# A nanobody against an SCP2 domain-containing protein

The target is an SCP2 domain-containing protein, or possibly one domain of it: MPADDANPATMEPREFALLVKNTPTSELRRMMRGEKRTAVLDELFARMPSVFRAERARGLEAVVHWNVGDRPDGGTDVYELVISGGRCAISARPDREPGLTLTLGAVDFLQLVTGNAHALALVMRGKMRTKGDLALTAKFPSLFDIPRAGRPAAGSA

The starting nanobody, numbered sequentially rather than by an antibody scheme, is: EVKLVESGGGLVQPGGSLRLSCAASGSGSSLELMGWYRQTPGKQRDLVADIFSGGDTDYGDSVKGRFTISRDNTKNTVYLQMNSLKPEDTAVYYCYGARLGEPKYWGQGTQVTVSS

Computed backbone of the complex, before any changes:
Amino acid sequence: MPADDANPATMEPREFALLVKNTPTSELRRMMRGEKRTAVLDELFARMPSVFRAERARGLEAVVHWNVGDRPDGGTDVYELVISGGRCAISARPDREPGLTLTLGAVDFLQLVTGNAHALALVMRGKMRTKGDLALTAKFPSLFDIPRAGRPAAGSA
Amino acid sequence: EVKLVESGGGLVQPGGSLRLSCAASGSGSSLELMGWYRQTPGKQRDLVADIFSGGDTDYGDSVKGRFTISRDNTKNTVYLQMNSLKPEDTAVYYCYGARLGEPKYWGQGTQVTVSS
């Protein structure tokens, strides 16, 4: 399936993760600079509460701002994630002071939320900037049941 | 304290191959990210390649398709297979490692020289 036809709202999560894994970054960037950007981001963020592992977040209180770049106008879209009382909520209208701000390009965001990149690796590679609680950044894979593309059989990569 | 020990550098002709190794030892030697940077005199260290404990890799543009990074997590060791070497690959290669909340770890560097 070409990246231009990708829609996470209608694809199985693993199917979308595999598409992200196998699509050149230039194509993913073109998609995320086009008219599908907002719908893709809204769907991926809206999915977070449904895959949240409350049992792994016992006692965690956090406000996270996600600044997602690669906009055609050079700006970012900001999504607010609030973890409180064992629950997770998303808003495209941030109104709280964050304990953690994550800034990354949209392609790197796709790689991260589909399990194709690790948050700490993105930070260490300079692809994601963090302000605030770095330990929370590293903890995210344990807080969410992220669908993975799977690993190909030996010799198929 | 974690120590990174490199091996495998040397002199090779253009078109040749070398394999670098870097073993991590010491308390807490399991590192999430391991890899290689290289540096020529008067320039900043540039990413050559790195590999995360889960297998996720990244490569510098000039080495894609010629270099392959791999790791053996049971030995806390990272390997760099360098094929089709060019004079432009001549540099000091530094092993690099990282773990959350700790200073970055660097090896002492090993010279790779590609020359006829």

All structures and binding effects described here are computed predictions, not measurements.

## CDR2 and CDR3 around target residues 115–125

The first variant is D56W. In the nanobody's CDR2, Asp56 only grazes the target's loop residues Asn116, Ala117 and His118. With the change, predicted binding is improved, and this becomes the working design. Trp56 lies against all three, reaches the target's Gly115 and Arg148, and makes a backbone hydrogen bond with its Arg125. Nearby, binder Gly54 gains a backbone hydrogen bond to Arg148. The broad indole probably covers loop surface that a short carboxylate leaves exposed.

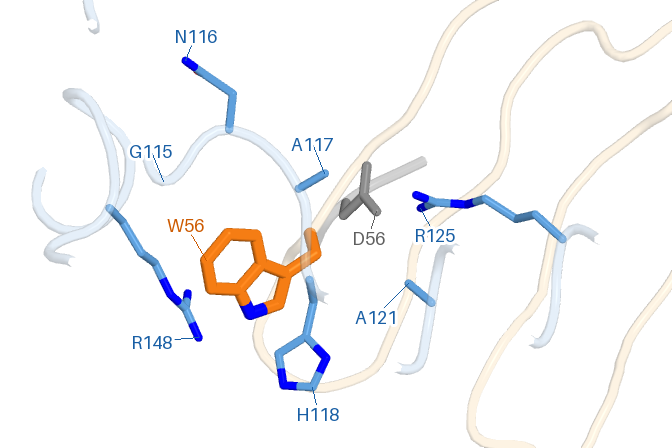
D56W, with the old side chain in gray, the new one in orange, and target residues including Gly115 to His118 and Arg148 in blue. Only one of the repeated predictions is pictured each time, with dashes for its possible hydrogen bonds; a bond that most other predictions lack is treated as absent in the text.

Next comes D50N+L100M. Asp50 in CDR2 forms a salt bridge with the target's Arg125, while Leu100 in CDR3 rests on its Met124. The modelled interaction gets much weaker, and no reliable pose emerges. Asparagine cannot supply the charge for that bridge, which is a plausible cause, though the methionine may contribute.

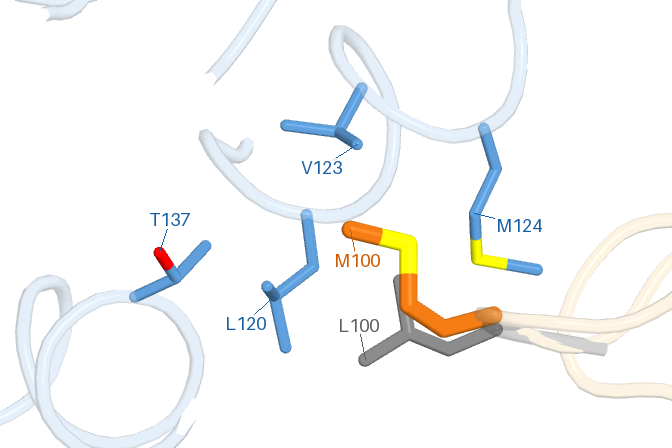
L100M laid onto the earlier pose, beside target Leu120, Val123, Met124 and Thr137.

T57N+L100E changes CDR2's Thr57, which just brushes target Arg125, along with Leu100, which contacts Met124. The pair comes out far behind in the prediction, with no trustworthy placement. A carboxylate would be poorly suited to this hydrophobic helix face, but its effect cannot be separated from that of Asn57.

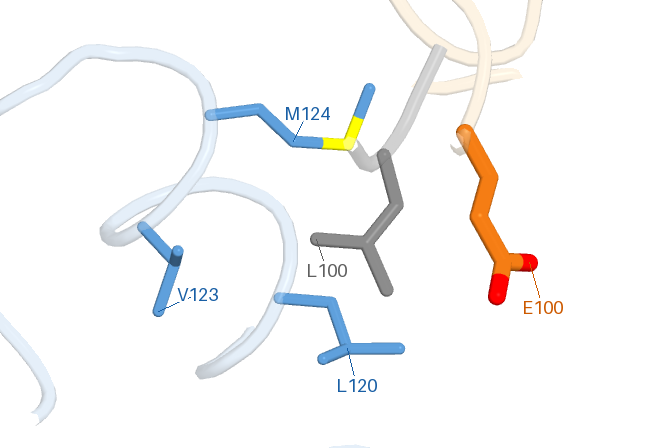
L100E laid onto the earlier pose, near target Leu120, Val123 and Met124.

In F52L+K104Y, the outgoing Phe52 of CDR2 covers the target's His118, Leu120, Ala121 and Met124, and Lys104 of CDR3 has only a glancing contact with Met124. Predicted binding is essentially unchanged, so the working design stays. Leu52 keeps every partner but Met124, while Tyr104 lies against that methionine and hydrogen-bonds to its backbone. The Gly54 hydrogen bond and Leu100's contact with Met124 disappear, so gains and losses may cancel.

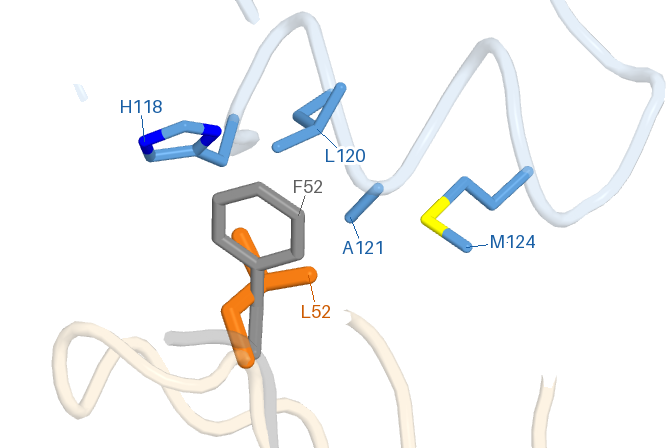
F52L, with the old binder laid onto the new pose, against target His118, Leu120, Ala121 and Met124.

W56D+P103G returns Trp56, spread over the target's 115–118 loop, to aspartate and replaces CDR3's Pro103, which has no steady target contact. This is predicted to be very harmful, and the pose becomes uncertain. Undoing the earlier gain probably explains part of it, and glycine may also loosen CDR3.

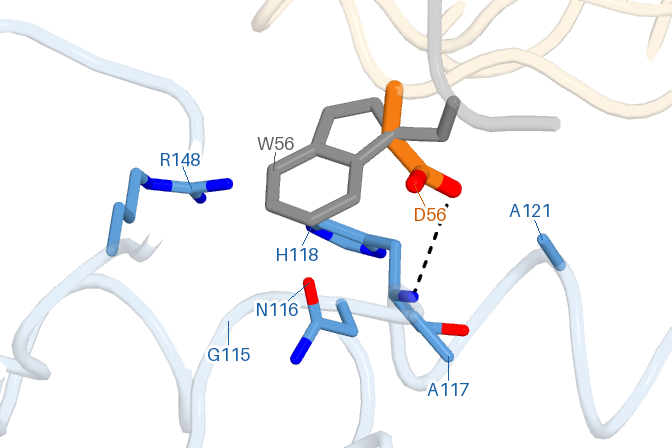
W56D beside target Gly115 to His118, Ala121 and Arg148.

D58S alters a single CDR2 residue, an aspartate lying against target Arg125. Predicted binding is sharply reduced, with no dependable pose. Asp58 makes no salt bridge in the working design, yet its negative charge near the target's Arg125 and Lys127 may still matter, and serine offers neither the charge nor the reach.

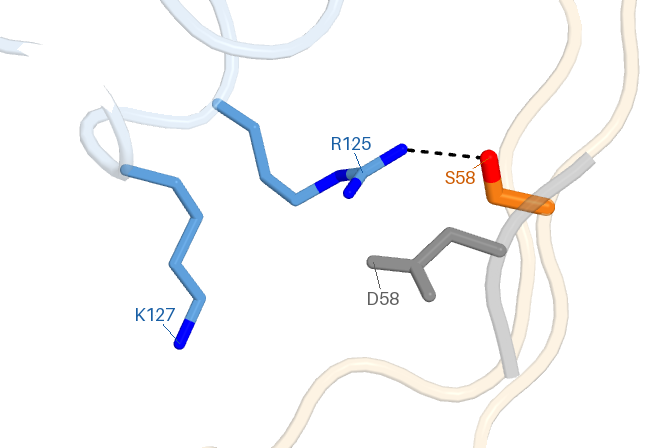
D58S near target Arg125 and Lys127.

K104Q also stands alone, at the CDR3 lysine that skims target Met124. The variant falls far behind in the prediction and cannot be placed with confidence. So light a contact does not explain the loss, particularly as tyrosine was tolerated here alongside Leu52.

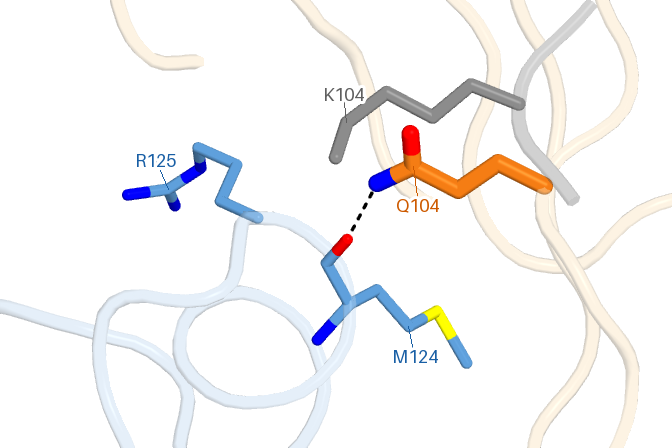
K104Q next to target Met124 and Arg125.

## CDR1 and CDR2 along the target's helix and loop

L33I+D58S combines a change at CDR1's Leu33, which sits against the target's Met124 and Arg125, with the serine substitution at Asp58, another neighbour of Arg125. The modelled interaction is far weaker and has no settled geometry. D58S does this by itself, so we learn little about isoleucine.

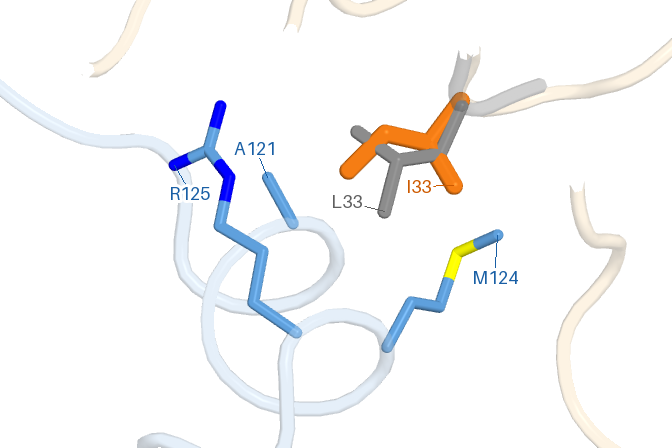
L33I laid onto the earlier pose, facing target Ala121, Met124 and Arg125.

W56S puts a small polar residue in place of the indole that covers the target's 115–118 loop and Arg148. Predicted binding drops steeply, leaving no credible pose. This single change supports the idea that position 56 works through a large packing surface, since merely avoiding aspartate's charge is not enough.

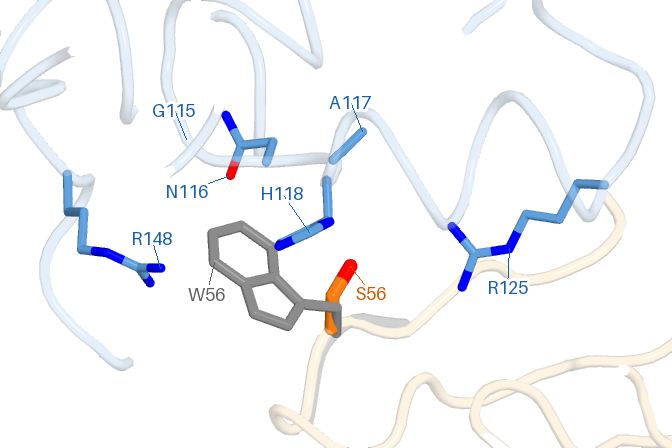
W56S beside target Gly115 to His118, Arg125 and Arg148.

F52E+W56D makes two aromatic residues acidic: Phe52, over the target's His118, Leu120, Ala121 and Met124, and Trp56, on the adjoining loop. The prediction puts it far behind, without a convincing complex. Losing tryptophan could suffice, and a glutamate facing largely nonpolar surface would probably be costly to shield from water.

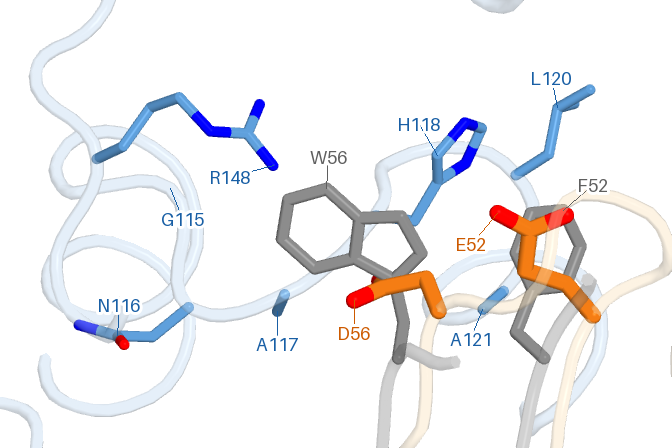
F52E+W56D near target Gly115 to His118, Leu120, Ala121 and Arg148.

G54W+W56Y adds bulk at Gly54, whose backbone bonds to target Arg148, and swaps the loop-covering Trp56 for a smaller aromatic. Together they are predicted to be strongly harmful, and no clear pose results. Position 54 may need glycine's compactness or backbone freedom, or tyrosine may cover too little of the loop.

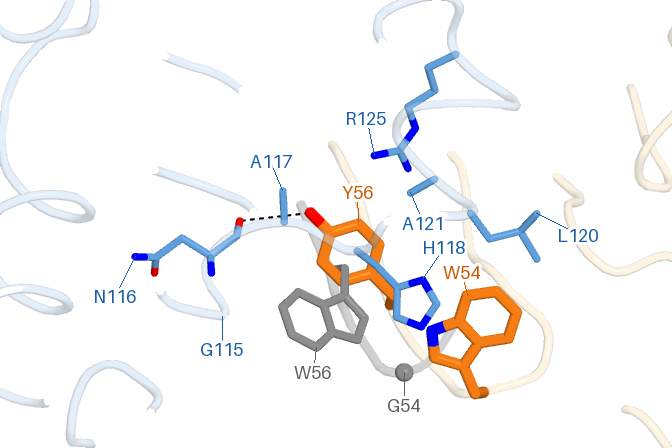
G54W+W56Y near target Gly115 to His118, Leu120, Ala121 and Arg125.

L33D+F52L replaces Leu33, against the target's Met124 and Arg125, and Phe52, which spans His118 to Met124 on the same face. The modelled interaction weakens greatly, and the nanobody's position is unresolved. Leu52 was tolerated alongside Tyr104, so suspicion falls on Asp33, which would bring a charge up against the methionine.

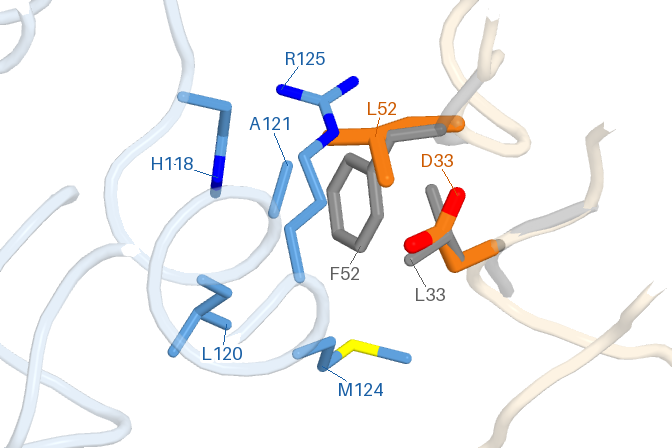
L33D+F52L laid onto the earlier pose, by target His118, Leu120, Ala121, Met124 and Arg125.

## Positions 52, 100 and 104 around target Leu120 and Met124

F52S+L100F shrinks Phe52, with its contacts to the target's His118, Leu120, Ala121 and Met124, and enlarges Leu100, which touches only Met124. The variant comes out ahead in the prediction and becomes the working design.

The pose shifts. Ser52 keeps only His118, while Phe100 settles against the target's Ala119, Leu120, Thr137, Ala138 and Pro141. Glu32 in CDR1 now hydrogen-bonds to His118 and contacts Leu120. Both Glu32 and Leu33 leave Met124, and Gly54 loses its bond to Arg148. Less bulk in CDR2 may let the nanobody reseat as CDR3 takes up a mostly nonpolar patch, but neither change is tested alone.

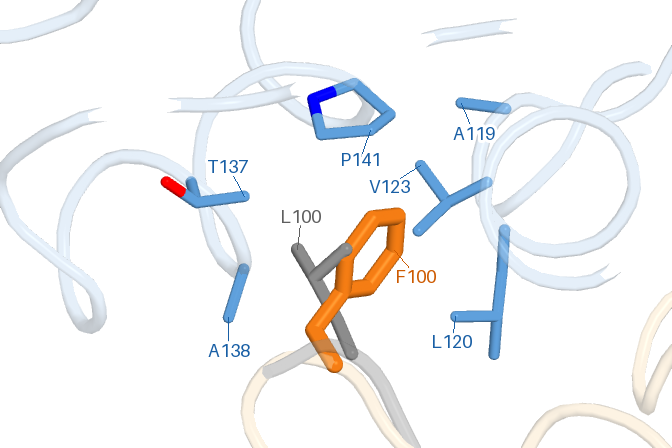
L100F, with the old binder laid onto the new pose, among target Ala119, Leu120, Thr137, Ala138 and Pro141.

S52L+K104Q changes Ser52, touching target His118, and Lys104, which now rests on target Met124 and hydrogen-bonds to its backbone. The pair is predicted to be harmless but no real help, and is not carried forward. The pose moves again: Leu52 adds Ala121, and Gln104 keeps the hydrogen bond without the packing. Glu32 and Leu33 regain Met124 and binder Asp61 bonds to the backbone of target Thr25, but Glu32 loses His118 and Leu120. These trades may balance. The earlier penalty for K104Q evidently depends on its surroundings.

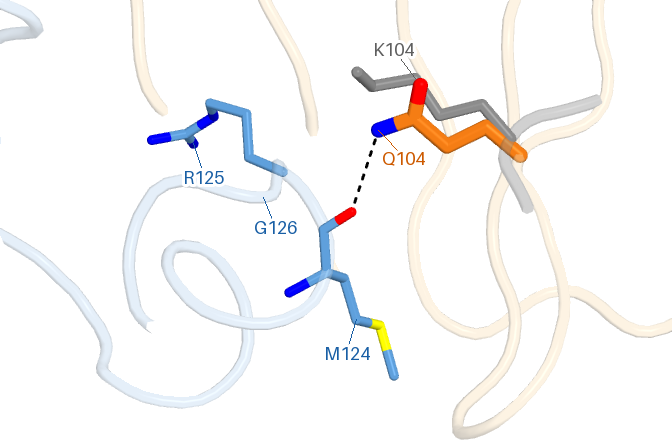
K104Q, with the old binder laid onto the new pose, beside target Met124, Arg125 and Gly126.

W56D+K104H removes Trp56, now lying on the target's Ala117, His118 and Ala121, together with the lysine that holds Met124. Predicted binding is greatly reduced, with no reliable arrangement. Every variant that gives up Trp56 has fared this way, making it the likelier cause, though histidine is not cleared.

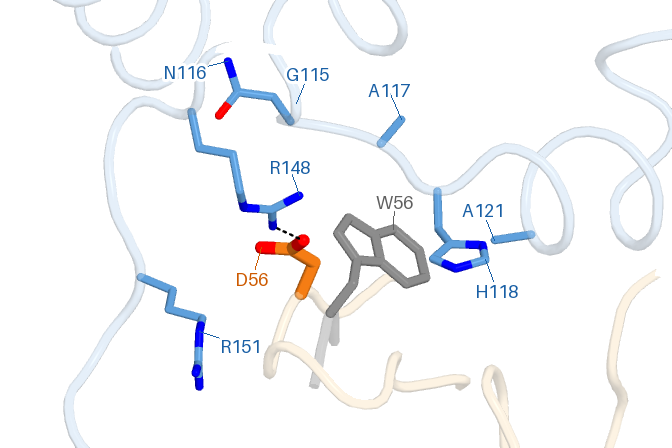
W56D near target Gly115 to His118, Ala121, Arg148 and Arg151.

## The binder's acidic residues and target Arg125

D50K+K104F reverses the charge of Asp50, salt-bridged to target Arg125, and puts a phenyl ring in place of Lys104 at Met124. The modelled interaction becomes much weaker and the pose indeterminate. Lys50 would probably repel the arginine, and phenylalanine has no side-chain donor for the Met124 backbone, so either could be responsible.

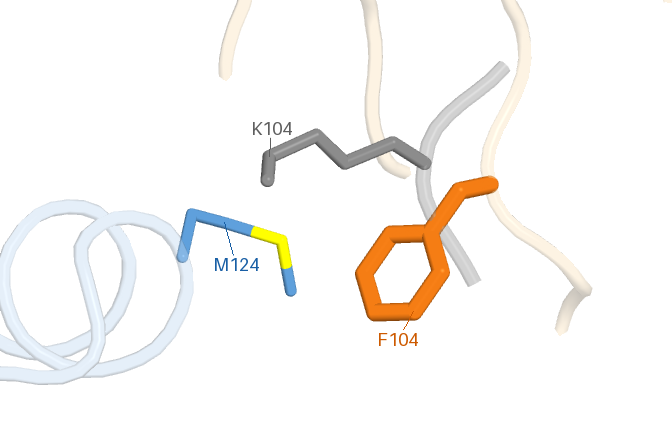
K104F laid onto the earlier pose, next to target Met124.

L33A+D58K trims Leu33, now against the target's Leu120 and Ala121, and reverses the charge of Asp58, which in this pose also forms a salt bridge with Arg125. The combination is predicted to be severely harmful, and no binding mode can be trusted. Lost hydrophobic packing and repulsion from the arginine are both reasonable explanations.

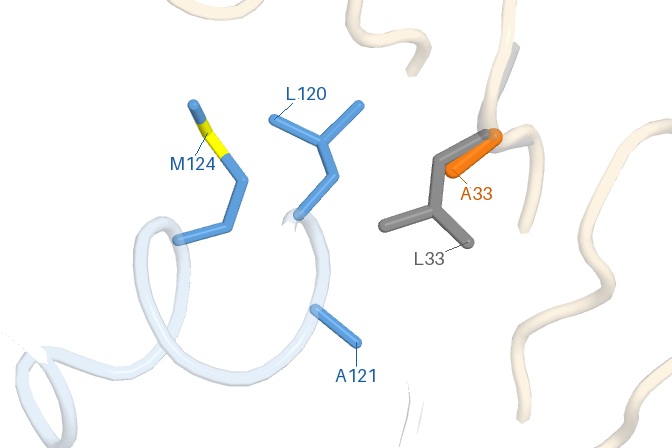
L33A laid onto the earlier pose, facing target Leu120, Ala121 and Met124.

D50E+F100L lengthens the acid that pairs with target Arg125 and restores leucine in place of Phe100, which contacts the target's Ala119, Leu120, Thr137, Ala138 and Pro141. Predicted binding is improved, and both changes are kept. Glu50 preserves the salt bridge. Leu100 holds Leu120, Thr137 and Ala138, giving up Ala119 and Pro141 but reaching Leu134. Binder Leu33 gains His118, while binder Ala98 loses Leu120. The longer acid may meet the arginine more comfortably, or leucine may fit the patch better; the paired changes leave this open.

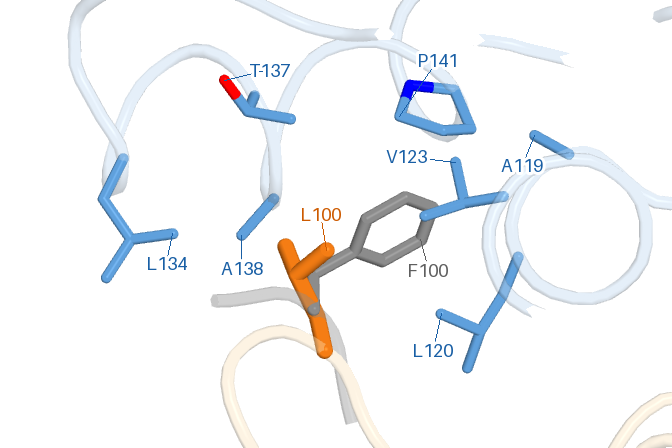
F100L among target Ala119, Leu120, Leu134, Thr137, Ala138 and Pro141.

## The whole interface

That last variant is the best overall, differing from the start by D50E+F52S+D56W. It comes out far ahead of the starting nanobody in the prediction, although confidence in the modelled interface is only moderate.

Its sequence is: EVKLVESGGGLVQPGGSLRLSCAASGSGSSLELMGWYRQTPGKQRDLVAEISSGGWTDYGDSVKGRFTISRDNTKNTVYLQMNSLKPEDTAVYYCYGARLGEPKYWGQGTQVTVSS

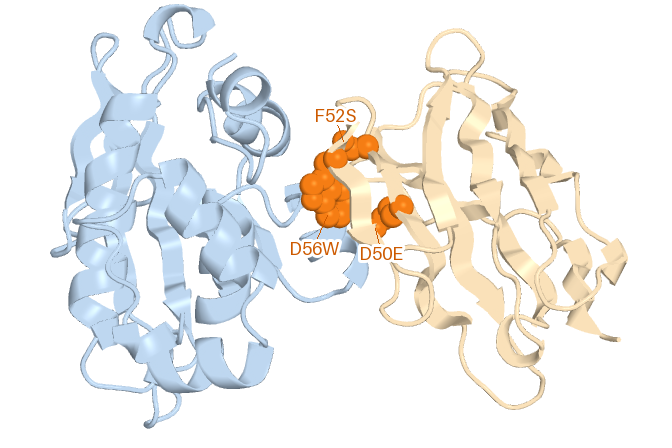
The final complex, with the target in pale blue, the binder in pale orange and the side chains that differ from the start as orange spheres.

For this target, the predictions favor tryptophan at binder position 56, lying over the target's Ala117, His118 and Ala121, and acids at 50 and 58 that pair with its Arg125. Single changes support the roles of 56 and 58, whereas the evidence for 50 comes from pairs.

The target's nonpolar helical surface appears to suit hydrophobic partners: binder Leu33 against Leu120 and Ala121, Ala98 against Met124, and leucine or phenylalanine at 100 between Leu120 and Ala138. Polar contacts flank these, with binder Glu32 bonding to target His118 and Lys104 to the Met124 backbone. Position 52 can be as small as serine in the shifted pose, and 104 tolerates tyrosine or glutamine in some combinations.

The predictions weigh most clearly against small polar residues at 56 and against neutral or positive ones facing Arg125 from 50 or 58. More tentatively, because these changes never appear alone, they disfavor acids at 33, 52 or 100 and bulk at 54.